Engineer: The target is a DUF3168 domain-containing protein from Gammaproteobacteria, possibly just one domain of it. Its sequence is: MSYEAQLHALLAPLLQGRLYPDVPPEPVIYPCAVYQQMGGQSVWFNEGSTPEQKHARVQLTVWADSRAQANTLIREIEDQVCAGLPTAESFGAAIAVHEPLLHKYGARLDFGLWYVDP

The binder is an antibody Fv with heavy (HC) and light (LC) chains, each numbered sequentially. It starts as: VH: QVQLVQSGAEVKKPGSSVKVSCKASGGSISGRSNMISWVRQAPGQGLEWMGGIIPSLGTPNYAQKFQGRVTITADESTSTAYMELSSLRSEDTAVYYCARNPHMRWFDVWGQGTTVTVSS VL: DIQMTQSPSSVSTSVGDRVTITCRASQDIYNFLAWYQQKPGKAPKLLIYDASTLQSGVPSRFSGSGSGTDFTLTISTLQPEDFATYYCQQYFGLSWTFGGGTKVDIK

Modelled complex:
């Protein structure tokens, strides 16, 4: 299962399906979340002995109508990822992002996710 | 030991609405990523998921079939979830269950059911 | 919403028999499938989650298998208390849809 499929399975209900790679479709409906792979690595085993495992560093950002809503969502997302993916890593505390021209509030967290390519 | 206790049976006329309550005892409905769902079963028929709510977020998810007729809410202070179904028809006659699905997955705790009868 | 097609709709069988029930999902749901038992007048009871994991307190005669779109519940040696209706349920994505049910009756 790809890391994208894992994130959608775990998180879509928190956002009523508004979870997107990179950018949300227009018109944007809030709250929503976007994710982007920032890096990762493949772990290779002895030739022909085990399936390749991959590691992705994924940045997830929620955008919401208030700071409180953004903070609640990012905490629920972290809880859901950690509960649903025991090998997942959460990197640091969520950071606040604000978009003044749109009057939207962001919260951002990075995850380390282990997966096997289909 | 969470138990879900539902409000009592109701008899309703077509065109009216019904609101069923579901109170958690021995615990709270408000655990992170916990969802409280509503599932109905018409006489002699199978189980049908209607929708659910994550109480900490207050935002519900609805089955496509019930979008526009069902409203699901939660009151964290009383550990109670509610389901309201409007524009009732005779085919809405069913037993309505609330159920807890932790981390938005399978239903591990069920209420006793509430019979709603819609007749003219 | 993801459609769950359950078969057979009913089976007449005897104590000691092996019973096999199948579910098919309209799309890949990986292993996000649960099985429930329901007796008349009662709420459903969870038997199996994540396609194959037995819930605590469920007898080992129950087993689940499959992934992707095709899933099976097996009762290896039917007991008198196993006459009931069985449902599959998927929890992938935005809906929590059930199969149509399989009634297991005494022959």
């Amino acid at each position: 299962m790809s890391y994208e499929a894992q994130l959608h399975a775990l998180l879509a209900p928190l956002l009523q399906g508004r979870l997107y790679p990179d950018v949300p479709p227009e018109p944007v409906i809030y709250p929503c979340a976007v994710y982007q792979q920032m890096g990762g690595q493949s772990v290779w085993f002895n030739e022909g002995s085990t399936p390749e495992q991959k590691h992705a560093r994924v940045q997830l950002t929620v955008w919401a109508d208030s700071r409180a809503q953004a903070n609640t969502l990012i905490r629920e997302i972290e809880d859901q990822v950690c509960a649903g993916l025991p090998t997942a890593e959460s990197f640091g505390a969520a950071i606040a992002v604000h978009e003044p021209l749109l009057h939207k509030y962001g919260a951002r967290l990075d995850f380390g996710l282990w997966y096997v390519d289909p | 030991q969470v138990q879900l206790v539902q409000s009592g049976a109701e008899v309703k006329k077509p065109g009216s609405s019904v609101k069923v309550s579901c109170k958690a005892s021995g615990g709270s409905i408000s655990g992170r990523s916990n969802m409280i769902s509503w599932v109905r079963q018409a006489p002699g028929q199978g189980l049908e998921w209607m929708g659910g709510i994550i109480p900490s977020l207050g935002t519900p998810n609805y089955a496509q079939k019930f979008q526009g007729r069902v409203t699901i809410t939660a009151d964290e202070s009383t550990s109670t979830a509610y389901m309201e179904l409007s524009s009732l028809r005779s085919e809405d006659t069913a037993v309505y269950y609330c159920a807890r699905n932790p981390h938005m997955r399978w239903f591990d705790v069920w209420g006793q059911g509430t019979t709603v009868t819609v007749s003219s | 919403d993801i459609q769950m097609t359950q078969s057979p709709s009913s089976v007449s069988t005897s104590v000691g028999d092996r019973v096999t029930i199948t579910c098919r999902a309209s799309q890949d749901i990986y292993n996000f499938l649960a099985w429930y038992q329901q007796k008349p007048g009662k709420a459903p009871k969870l038997l199996i989650y994540d396609a194959s994991t037995l819930q605590s307190g469920v007898p080992s005669r129950f087993s689940g298998s499959g992934s992707g779109t095709d899933f099976t519940l097996t009762i290896s040696t039917l007991q008198p208390e196993d006459f009931a209706t069985y449902y599959c349920q998927q929890y992938f994505g935005l809906s929590w849809t059930f199969g149509g049910g399989t009634k297991v009756d005494i022959k």

Where does it sit?

Analyst: On a mostly helical surface. HC loops cover the target's hydrophobic Pro13, Leu14 and Leu73 and hydrogen-bond to its Glu76, Asp79 and Gln80. The LC lies against target Met1, Ala9, Ala12 and the Gln16 loop. Every structure and outcome here is computed, not measured.

Engineer: After HC I54V/M104Y, does binding go down?

Analyst: Yes, predicted binding falls sharply. In the starting design, HC Ile54 rests on target Leu14, and HC Met104 lies against target Pro13, Leu14 and Gln80. The variant has no reliable pose. A rigid tyrosine may not fit where flexible methionine does, though the pair hides each substitution's share. The start remains the incumbent.

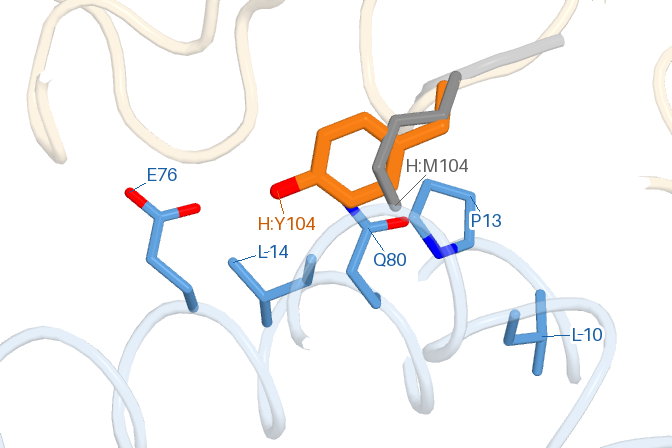
HC M104Y near target Pro13, Leu14 and Gln80, with the old side chain gray, the new one orange and target residues blue. In every panel, a dashed line is a polar contact in that particular model; a bond that most other predictions lack is treated as absent in the text.

Engineer: Could HC I54F/S56Y cost the binder some grip?

Analyst: Yes, the modelled grip loosens greatly, so the incumbent stays. In CDR-H2, HC Ser56 donates a hydrogen bond to target Glu76, near HC Ile54 on target Leu14. Two aromatic rings could crowd this stretch, but the variant's placement is too uncertain to tell.

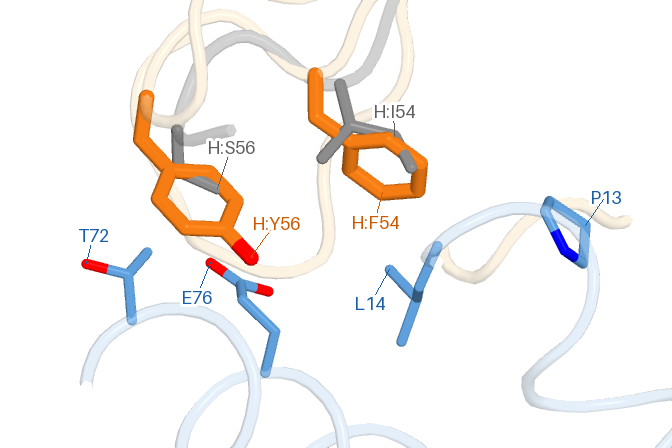
HC I54F/S56Y laid onto the incumbent's pose, beside target Leu14, Thr72 and Glu76.

Engineer: What does HC I54V/P60V do to binding?

Analyst: Nothing notable; predicted binding holds steady, and neither substitution is kept. HC Val54 still reaches target Leu14, and HC Thr59 gains contact with it. HC position 60 bonds to target Gln16 through its backbone, which valine also manages. Since Val54 is tolerated here, M104Y becomes the likelier cause of the first variant's loss.

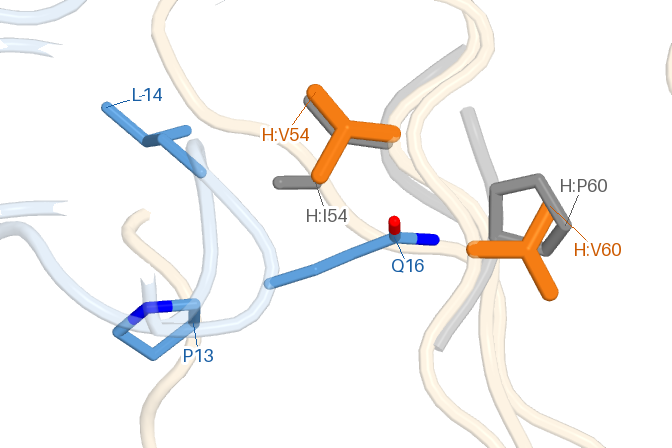
HC I54V/P60V with target Pro13, Leu14 and Gln16.

Engineer: Sort HC S33Y with LC G93N: stronger binder, weaker binder or no change?

Analyst: A much weaker binder, by prediction, and it is dropped. HC Ser33 in CDR-H1 hydrogen-bonds to target Glu76, Asp79 and Gln80, while LC Gly93 grazes target Pro13. No dependable pose emerges afterwards. Both original residues are small, so either site may lack room.

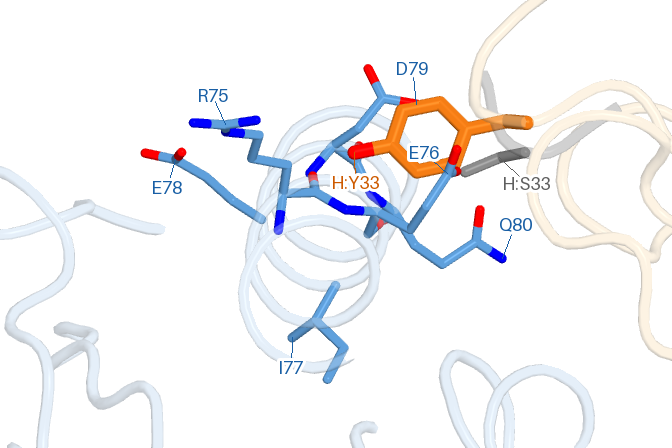
HC S33Y laid onto the incumbent's pose, among target Glu76, Asp79 and Gln80.

Engineer: True or false: HC L57F/R105K would boost affinity.

Analyst: False; expected affinity drops steeply, and the incumbent stands. HC Leu57 nestles among target Leu14, Thr72, Leu73 and Glu76, whereas HC Arg105 only brushes target Leu10 and Gly84. The new contacts are uncertain. A ring fitting poorly in leucine's niche is plausible, but lysine may contribute.

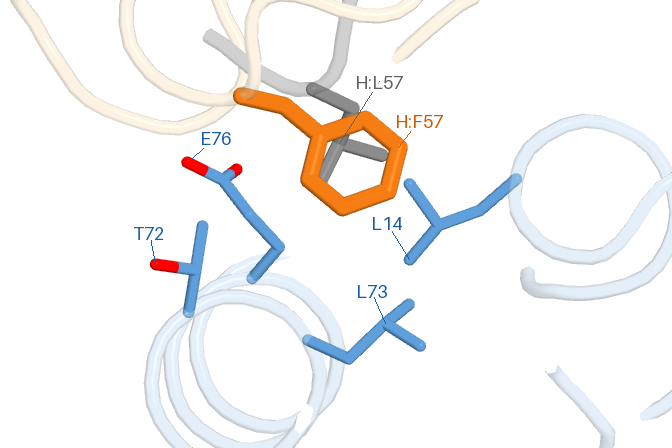
HC L57F with target Leu14, Thr72, Leu73 and Glu76.

Engineer: With HC N61V and LC F32L, does binding go down?

Analyst: Yes, computed binding goes far down, so both are left behind. HC Asn61 hydrogen-bonds to the backbone of target Pro13, and LC Phe32 covers target Met1 and Ala9. Valine's side chain cannot make that bond, and leucine offers less surface. Either could matter, and there is no trustworthy pose to consult.

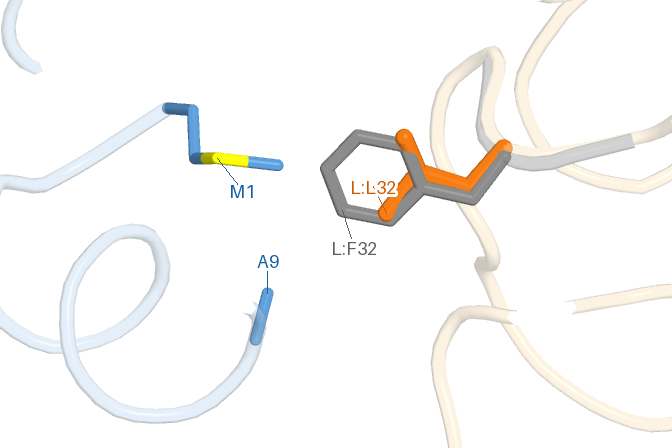
LC F32L laid onto the incumbent's pose, near target Met1 and Ala9.

Engineer: Could HC S33R/P60G loosen the grip?

Analyst: Yes, the predicted grip is far looser, and the variant is set aside without a credible pose. Arginine looks suited to target Glu76 and Asp79, but probably cannot reproduce the short-range bonds of HC Ser33. Glycine may also slacken the HC backbone that meets target Gln16.

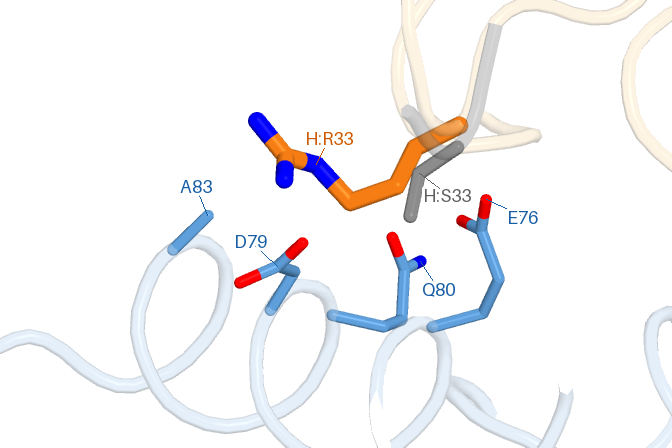
HC S33R with target Glu76, Asp79, Gln80 and Ala83.

Engineer: What does LC L94I/W96R do to binding?

Analyst: It strengthens predicted binding, making this the incumbent. In CDR-L3, Ile94 keeps leucine's contacts with target Ala12, Gln16 and Gly17 but leaves Pro13. LC Arg96 only skims that proline, where tryptophan lay against it, and HC Ile54 now reaches it. The chains may settle better around the proline, but the contacts do not clearly explain the gain.

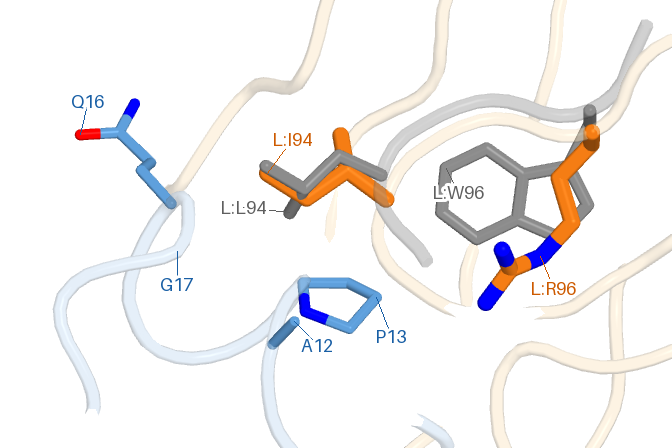
LC L94I/W96R with target Ala12, Pro13, Gln16 and Gly17.

Engineer: Is LC F92L/I94R stronger, weaker or unchanged?

Analyst: Far weaker, as modelled, so the incumbent holds. LC Phe92 lies on target His8 and Ala9, and LC Ile94 on target Ala12 and the Gln16 loop. The variant cannot be placed with confidence. Shrinking one hydrophobic side chain and putting a charge in place of the other plausibly spoils that packing.

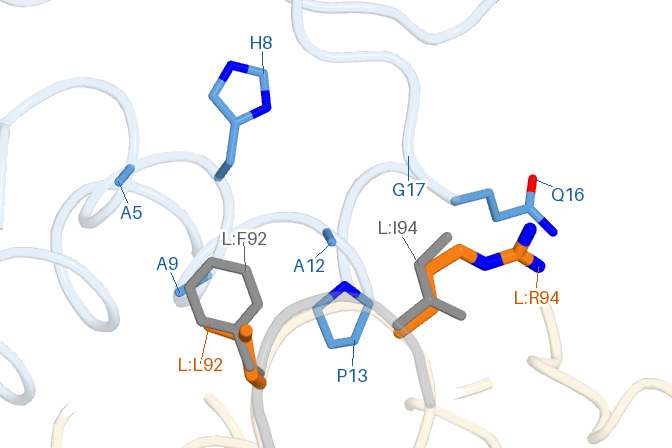
LC F92L/I94R with target His8, Ala9, Ala12 and Gln16.

Engineer: True or false: HC P60E/P102D would raise affinity.

Analyst: True, predicted affinity rises, and both substitutions carry forward. HC Glu60 retains the backbone bond to target Gln16, and HC position 102 has no lasting target contact before or after. Some contacts elsewhere even disappear, including HC Leu57 against target Leu14. Replacing the prolines might relax the loops, but the contacts leave this result unexplained.

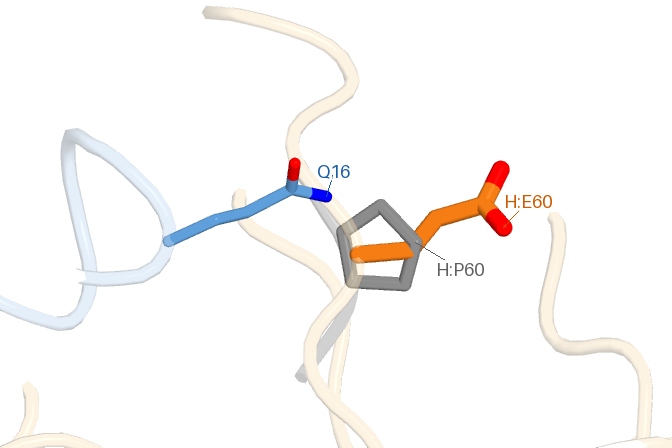
HC P60E beside target Gln16.

Engineer: After HC M104V with LC Y30I, does binding go down?

Analyst: No, computed binding goes up instead, and this becomes the incumbent. HC Val104 keeps target Pro13 and Gln80 but gives up Leu14, which HC Leu57 and Thr59 now meet. LC Ile30 keeps target Met1 and loses Ala5. Smaller side chains may let CDR-H2 seat more closely, though neither substitution can be credited alone.

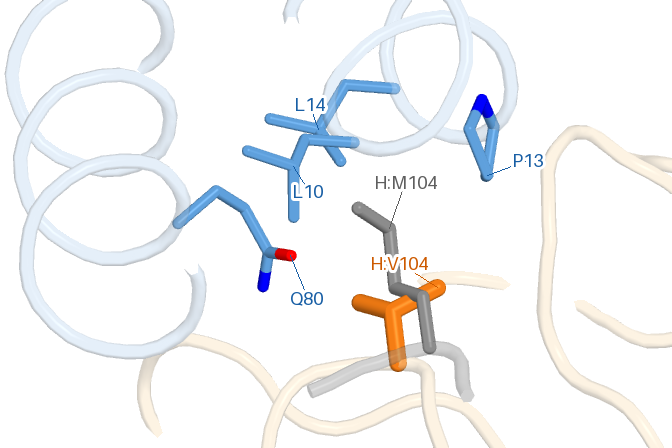
HC M104V with target Leu10, Pro13, Leu14 and Gln80.

Engineer: Could HC L57S with LC I94L cost some grip?

Analyst: Yes, a great deal of the predicted grip goes, and neither is adopted. HC Ser57 loses target Leu14 and hardly reaches Thr72, Leu73 and Glu76, while HC Ser33 loses its bonds to that glutamate. LC Leu94 touches target Ala12 and Gln16 just as isoleucine does, so the emptied niche at HC position 57 seems the main cause.

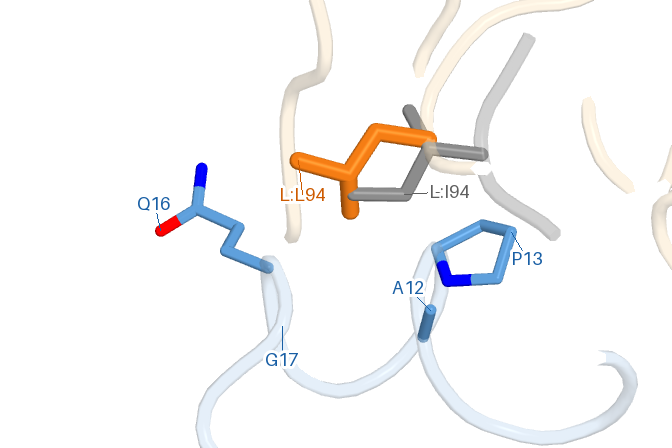
LC I94L with target Ala12, Pro13, Gln16 and Gly17.

Engineer: What does HC T59H with LC D28V do to binding?

Analyst: It weakens modelled binding severely, leaving the incumbent in place. HC Thr59 bonds to the backbone of target Leu14 and leans on Gln16, while LC Asp28 touches target Met1. Histidine may be too bulky to copy threonine's bond, but without a convincing pose that remains a guess.

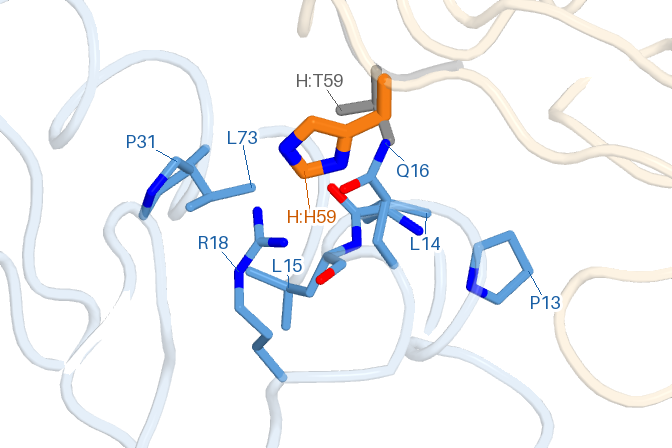
HC T59H laid onto the incumbent's pose, near target Leu14, Leu15 and Gln16.

Engineer: Which bin takes LC F32Y/R96K: stronger, weaker or no change?

Analyst: No change in predicted binding, so the incumbent stays. LC Tyr32 preserves the ring's contact with target Leu10 and adds a hydrogen bond to the backbone of target Gly84. LC Lys96, like arginine, scarcely meets target Pro13. HC Val104 loses target Gln80, which may offset the new bond.

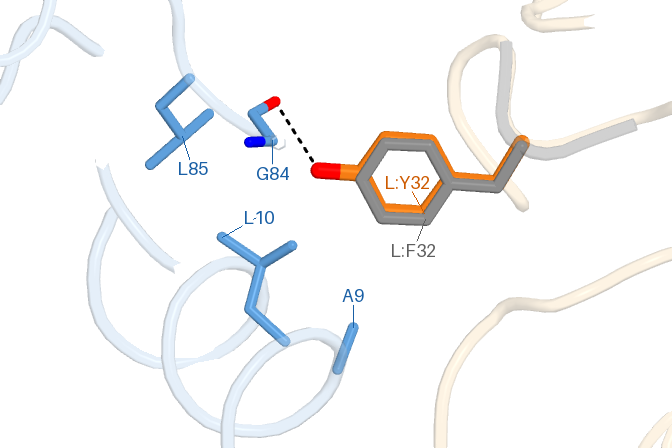
LC F32Y with target Ala9, Leu10 and Gly84.

Engineer: Which design comes out best overall?

Analyst: The one carrying HC P60E/P102D/M104V and LC Y30I/L94I/W96R. Its interface is confidently modelled, and it is predicted to bind far better than the start: VH: QVQLVQSGAEVKKPGSSVKVSCKASGGSISGRSNMISWVRQAPGQGLEWMGGIIPSLGTENYAQKFQGRVTITADESTSTAYMELSSLRSEDTAVYYCARNDHVRWFDVWGQGTTVTVSS VL: DIQMTQSPSSVSTSVGDRVTITCRASQDIINFLAWYQQKPGKAPKLLIYDASTLQSGVPSRFSGSGSGTDFTLTISTLQPEDFATYYCQQYFGISRTFGGGTKVDIK

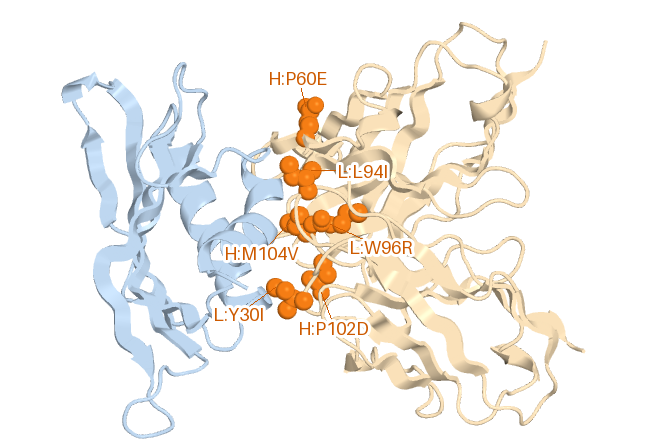
The whole final complex, with the target pale blue, the binder pale orange and side chains that differ from the start as orange spheres.

Engineer: What does this target want from a binder?

Analyst: The predictions favor small polar residues facing its acidic helix: HC Ser33 and Ser56 at target Glu76, alongside a salt bridge from HC Arg32 to target Asp79. Around target Pro13 and Leu14, they favor aliphatic packing from HC Leu57, Val104 and isoleucine or valine at 54, with HC Thr59 and Asn61 bonding to the target's backbone. On the LC, they favor aromatic rings at 32 and 92 and isoleucine at 94. Charge is accepted where side chains make little contact, at HC 60 and 102 and LC 96.

Because the substitutions come in pairs, single-position lessons are inferences. The predictions argue against bulky residues at HC 33, 56 and 59, rings at HC 54, 57 and 104, shrinking HC Leu57 to serine, and arginine at LC 94.